Q: The target is a GNAT family acetyltransferase from Abiotrophia: MTQNIELVSFNENKLRAVWELGFRDSEPEWARWDAPYFQEYQAYESFEDFASSGVAAFLLSERVRCIQVEGQAVGMVSRTWEDRQTRWMEVGIVIYDANRWNTGVGRKALEKWTTNTFARFPELEHLGLTTWSGNARMMSCAKRLGWQQEACIRRVRYWQGTYYDSVKYGVLREEWGK

The starting design is a 72-residue minibinder: PNRFAYLLQIVRSELDLSADEREELKEEYGRIIREDEDGNAAEEFIPVLDRVAGDKDPEALERVKRRVRRAR

Predicted starting complex, target first:
């Protein structure tokens, strides 16, 4: 399974593609898995509304790259300081195109992003990722990348009648690339 | 990682903003997020709230600021 997967900066064309894929519908498939308990998803009826939104501003920032498969924008990876002073950073990923789930795209994108992020911040010793027990796909992806489950905070993610857990994974610089 | 989107919803839900005020906050928030290199976006947004919404209910504004600081 050899796909040309690249992490590139967002631009207007890639924003338009992502708006079409993931921010036009009232209930897109991907939003059910990306921290749905915060209830933050918003649809945008026009690209102009999306392009001027806080979401688009985040996608255009230095902390985000577009996941591109065979030249097509399908998702994003991100990195965010949990605490800059103590050098604690987390990454995130969303694949907006459900047809790309379970094809290895997410895992390969995170692999590239992890390598890129350790190279970008030579002072980092750890990269983390937070997901939830309702997202088995993300948990499996982290495990297959060789990341360690570092925390399970039980029953702190109430959603639609069920108490889910917050789950954290991490990898050390010295572990990465072995 | 998506926490910045909460900031706009929190502001909208807690403060009685005019259309112009909502637009100004949205524009400033977007700029701060795009230019944020060190994870300081929440701290940089506080002065914007004071300037744009300083004449709103003082207790509501302080609640919003607390939420913004916690979201980083």
């Amino acid at each position: 399974m050899t796909q040309n997967i690249e992490l590139v900066s967002f631009n207007e064309n890639k924003l338009r593609a992502v708006w079409e894929l993931g921010f036009r519908d009232s209930e897109p498939e991907w939003a059910r898995w990306d921290a749905p308990y915060f209830q933050e998803y918003q649809a945008y009826e026009s690209f102009e509304d999306f392009a001027s939104s806080g979401v688009a501003a985040f996608l255009l920032s230095e902390r985000v790259r577009c996941i591109q498969v065979e030249g097509q924008a399908v998702g994003m990876v991100s990195r965010t300081w949990e605490d800059r002073q103590t050098r604690w950073m987390e990454v995130g990923i969303v694949i907006y195109d459900a047809n790309r789930w379970n094809t290895g795209v997410g895992r390969k994108a995170l692999e590239k992003w992890t390598t890129n992020t350790f190279a970008r911040f030579p002072e980092l010793e750890h990269l983390g990722l937070t997901t939830w027990s309702g997202n088995a796909r993300m948990m499996s992806c982290a495990k297959r990348l060789g990341w360690q489950q570092e925390a399970c905070i039980r029953r702190v993610r109430y959603w639609q009648g069920t108490y889910y857990d917050s789950v954290k994974y991490g990898v050390l610089r010295e572990e990465w690339g072995k | 990682p998506n926490r910045f989107a909460y900031l706009l919803q929190i502001v909208r839900s807690e403060l009685d903003l005019s259309a112009d005020e909502r637009e100004e906050l949205k524009e400033e928030y977007g700029r701060i997020i795009r230019e944020d290199e060190d994870g300081n976006a929440a701290e940089e947004f506080i002065p914007v709230l004071d300037r744009v919404a300083g004449d709103k209910d003082p207790e509501a504004l302080e609640r919003v600021k607390r939420r913004v600081r916690r979201a980083r």

Where do they meet?

A: The binder's first helix lies against target Phe38 and Glu40, its second against Ala57, Phe58 and Leu60, and the following loop reaches Arg63 and Arg84. Every structure and binding effect here is computed, not measured. Each mutant is compared with the incumbent, the best design so far.

Q: Is P1Y favourable or unfavourable for binding?

A: Neither; it is predicted to be neutral. Pro1, at the binder's tip, has no steady contact. Tyrosine rests against target Phe38, but this aromatic pairing brings no evident gain, and proline stays.

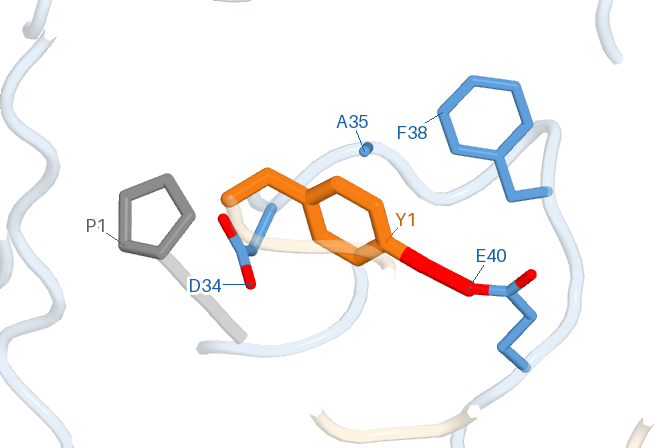
P1Y near target Asp34, Ala35, Phe38 and Glu40, with the old side chain gray, the new one orange and target residues blue. Dashes in these pictures mark polar contacts in a single prediction; only those that persist from model to model count as bonds in the text.

Q: Would R12I compromise the binder's hold?

A: Unlikely; the predicted hold tightens greatly, making this the incumbent. Neither side chain at this first-helix position touches the target steadily. Elsewhere, binder Pro1 gains contact with target Ala35, and binder Arg3 forms a salt bridge with target Glu40. The effect seems indirect, perhaps through how the helix settles.

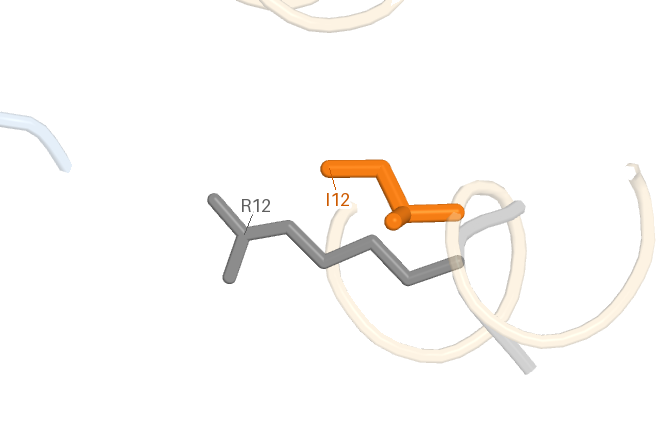
R12I, with no target residue close enough to draw.

Q: Does P1M tend to improve or spoil binding?

A: It tends to spoil predicted binding and is dropped. Pro1 now touches target Ala35 and Phe38, whereas methionine keeps only Ala35. Binder Tyr6 also loses target Tyr41. These losses may outweigh new contacts made by binder Arg3 and Ile33.

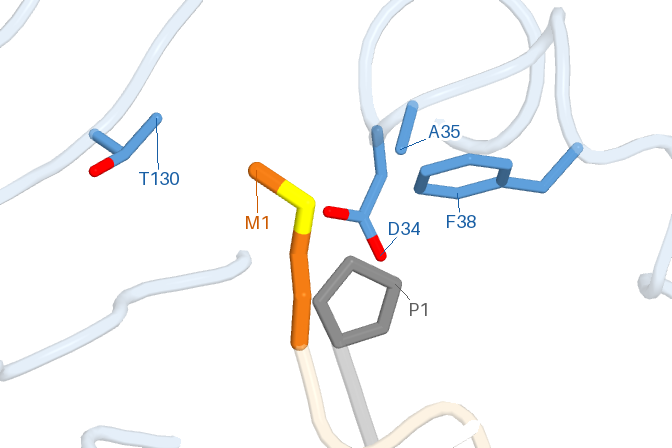
P1M near target Asp34, Ala35, Phe38 and Thr130.

Q: Are Q9L and R34D together favourable or unfavourable?

A: Strongly unfavourable in the prediction, so both are discarded. Binder Gln9 only grazes target Gln42, while Arg34, on the second helix, lies against target Leu60. The mutant cannot be placed with confidence. Aspartate reverses the charge and lacks arginine's long hydrocarbon stem, but either mutation could be responsible.

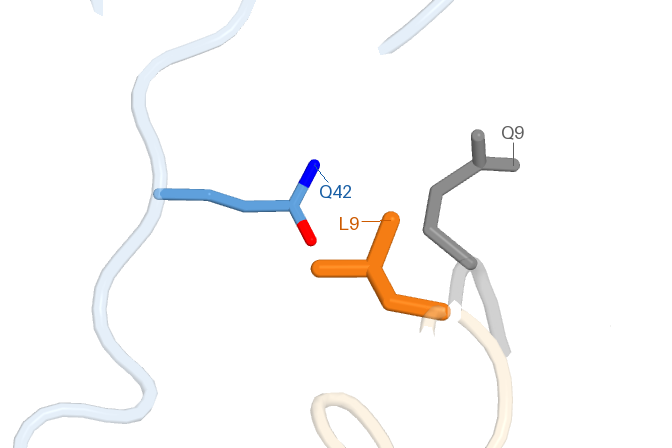
Q9L laid onto the incumbent's pose, beside target Gln42.

Q: Would N2A loosen the hold?

A: Probably not; the predicted hold is about the same, and Asn2 stays. This binder residue near the tip touches target Phe58, whereas alanine just brushes Glu40. Binder Pro1 and Arg3 lose hydrophobic contacts, while new salt bridges join binder Arg3 to target Asp34 and binder Glu37 to target Arg120. The exchanges may cancel.

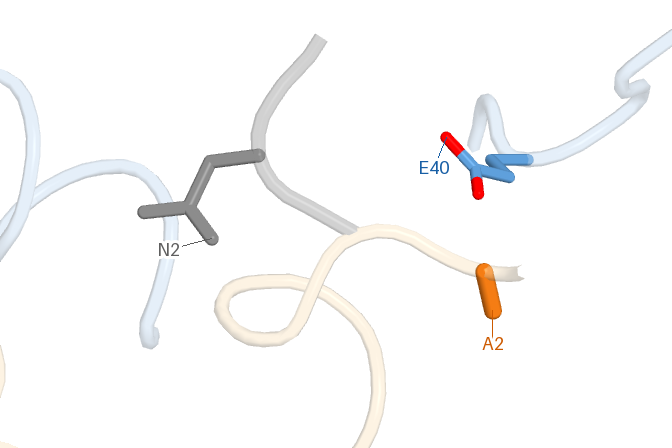
N2A beside target Glu40.

Q: Does I33F with R34D improve or spoil binding?

A: The pair spoils predicted binding severely and is rejected. On the binder's second helix, Ile33 fits against target Gly54, Ala57 and Phe58, and Arg34 against Leu60. The mutant has no reliable pose. Phenylalanine may be too bulky, though R34D is common to both such collapses and is never tested alone.

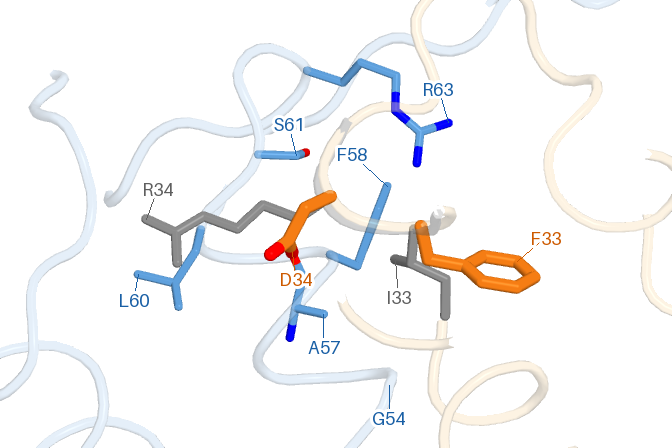
I33F and R34D laid onto the incumbent's pose, near target Gly54, Ala57, Phe58, Leu60, Ser61 and Arg63.

Q: Is D36Y with E37I favourable or unfavourable?

A: Very unfavourable, by prediction, and neither is kept. In the binder's loop, Asp36 holds target Arg63 through a salt bridge and a backbone hydrogen bond, while Glu37 makes a backbone hydrogen bond to target Trp81. The mutant's placement is uncertain. Removing two negative charges near an arginine is a plausible cause.

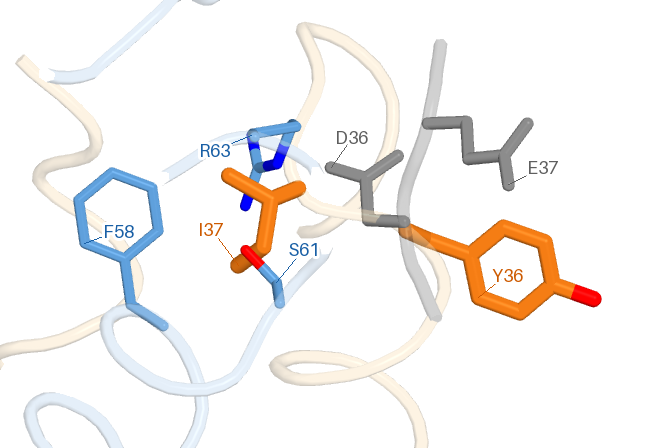
D36Y and E37I laid onto the incumbent's pose, near target Phe58, Ser61 and Arg63.

Q: Would G30V compromise the hold?

A: Unlikely; the hold is predicted to tighten, and this becomes the incumbent. Gly30, in the binder's second helix, skims target Ala57; valine also lightly reaches Ser52 and Ser53. Binder Lys26 gains a hydrogen bond to target Ser52, and binder Arg3 and Tyr6 gain packing, though Pro1 loses target Phe38. Valine may fill a gap or steady the helix.

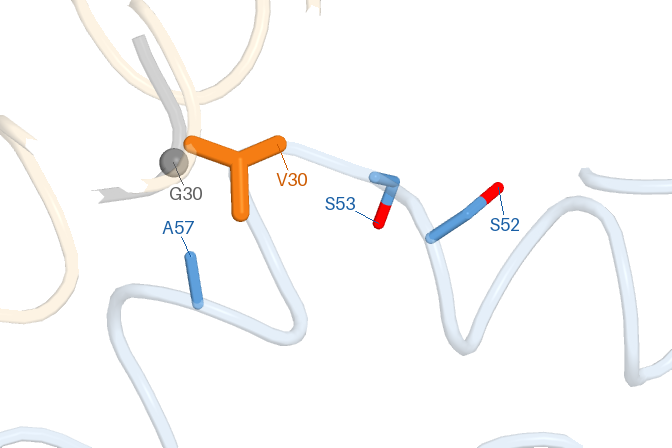
G30V near target Ser52, Ser53 and Ala57.

Q: Do Y6W and D38V together improve or spoil binding?

A: They spoil it badly in the prediction and are dropped. Tyr6, on the binder's first helix, sits among target Phe23, Glu40, Tyr41 and Val55; tryptophan adds Phe38, Gln42 and Tyr44. In the loop, valine still touches target Arg84 but loses Asp38's salt bridge. Either crowding or the lost charge could be the cost.

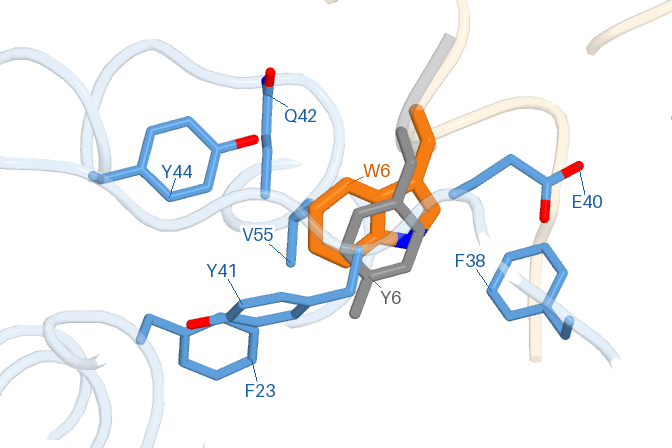
Y6W among target Phe23, Phe38, Glu40, Tyr41, Gln42, Tyr44 and Val55.

Q: Is P1M with A42V favourable or unfavourable?

A: Favourable in the prediction, so both enter the incumbent. Methionine touches target Ala35 just as proline does, and neither residue at position 42, in the binder's third helix, has a steady contact. Binder Asp36 regains its backbone hydrogen bond to target Arg63. P1M alone fared worse earlier, but the incumbent has since changed, so credit cannot be assigned.

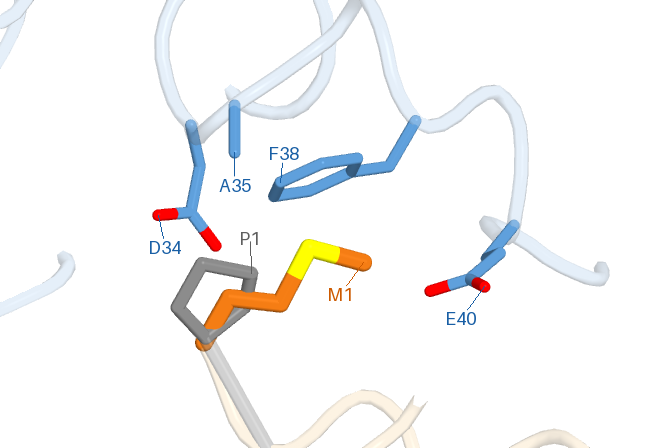
P1M near target Asp34, Ala35, Phe38 and Glu40.

Q: Would N40G weaken the hold?

A: Yes, the predicted hold weakens, and Asn40 stays. Neither residue at this binder loop position engages the target steadily, and nearby residues actually gain contacts with target Arg63 and Trp81. The contacts don't explain the loss; glycine may make the loop too flexible.

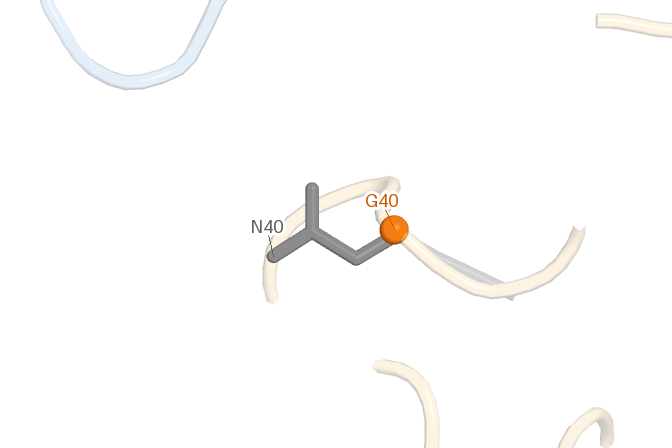
N40G, with no target residue in drawing range.

Q: Does E27R improve or spoil binding?

A: Neither, as modelled, and the incumbent stands. Glutamate and arginine both lack steady target contacts at this spot on the binder's second helix, which may be why the charge reversal is tolerated.

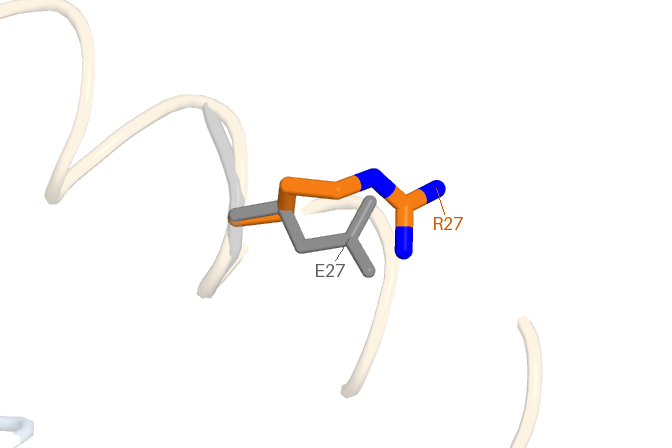
E27R, with no target residue near enough to show.

Q: Is E24R with N40G favourable or unfavourable?

A: Predicted to be unfavourable, so neither is kept. Binder positions 24, in the second helix, and 40 have no steady contacts before or after. The outcome and the added loop contacts resemble those of N40G alone, suggesting that E24R offers no rescue.

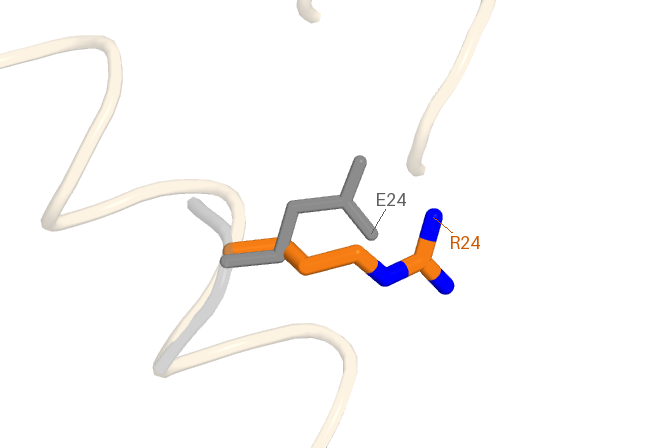
E24R, with no target residue close enough to draw.

Q: Would D36V compromise the hold?

A: Yes, severely in the prediction, so Asp36 remains. Valine keeps the backbone hydrogen bond to target Arg63 but cannot form the salt bridge. The binder shifts: its Ala5 trades target Gly54 and Val55 for Phe58, and its Lys26 loses target Ser52. The charge pair appears to anchor the pose.

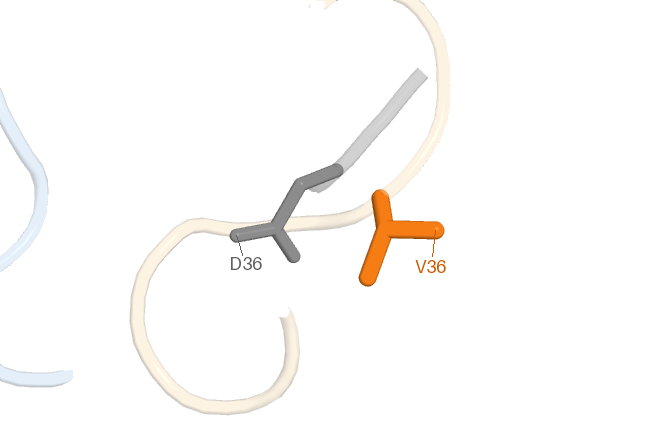
D36V, with no target residue in drawing range.

Q: Does E37Y improve or spoil binding?

A: It greatly spoils predicted binding and is rejected. Binder Glu37 now only brushes target Arg63 and Trp81, whereas tyrosine leans on Glu62 and makes a backbone hydrogen bond to Trp81. The added contacts don't account for the decline; the loop may need its negative charge near Arg63.

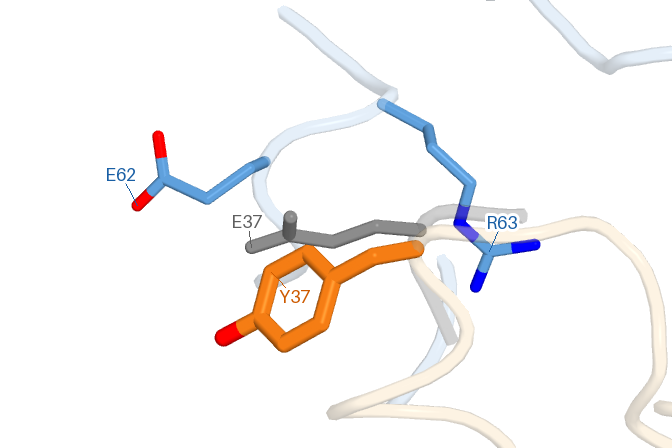
E37Y near target Glu62 and Arg63.

Q: Is E27R with G54P favourable or unfavourable?

A: Unfavourable, as computed, and both are dropped. Neither binder position has steady contacts before or after, although binder Ile33 and Glu37 gain backbone hydrogen bonds to target Arg63 and Trp81. Since E27R alone looks neutral, suspicion falls on proline, which may strain a binder loop that relies on glycine's freedom.

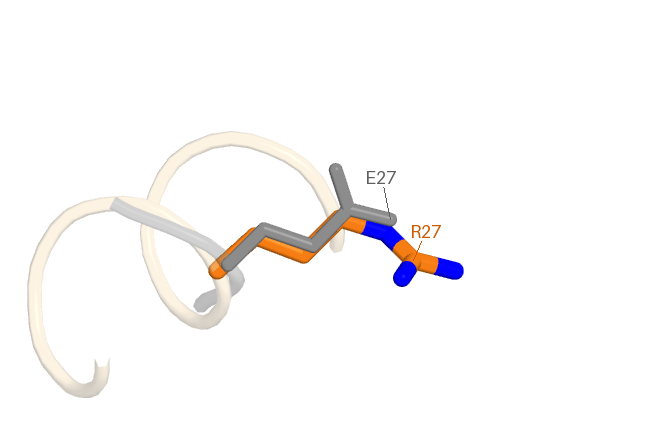
E27R, with no target residue near enough to show.

Q: Which design is best overall?

A: The one carrying P1M, R12I, G30V and A42V, with a confidently modelled interface and far better predicted binding than the start: MNRFAYLLQIVISELDLSADEREELKEEYVRIIREDEDGNAVEEFIPVLDRVAGDKDPEALERVKRRVRRAR

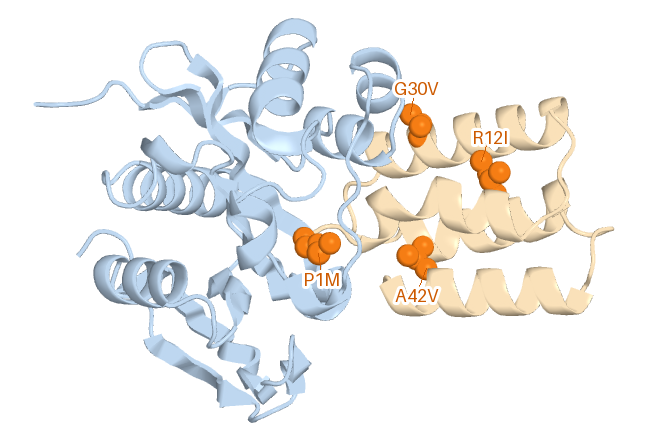
The final complex, with the target pale blue, the binder pale orange and side chains that differ from the start as orange spheres.

Q: What does this target want from a binder?

A: The predictions favour an acidic binder loop, with Asp36 paired to target Arg63, Asp38 paired to target Arg84, and Glu37 retained. Asp36 and Glu37 have the clearest support, since each is replaced alone.

On the binder's first helix, the favoured design has positive Arg3 at target Glu40, small Ala5 against Gly54 and Val55, and aromatic Tyr6 beside Tyr41. On the second, Lys26 hydrogen-bonds to target Ser52, hydrophobic Ile33 covers Ala57 and Phe58, and long Arg34 reaches Leu60. Branched hydrophobic residues are favoured at binder positions 12 and 30, despite little or no direct contact.

The predictions argue against hydrophobic replacements in the acidic loop and glycine at binder position 40. Leucine at 9, larger rings at 6 or 33, aspartate at 34 and proline at 54 are suspect, though seen only in pairs. Extra contacts alone are a poor guide to predicted binding here.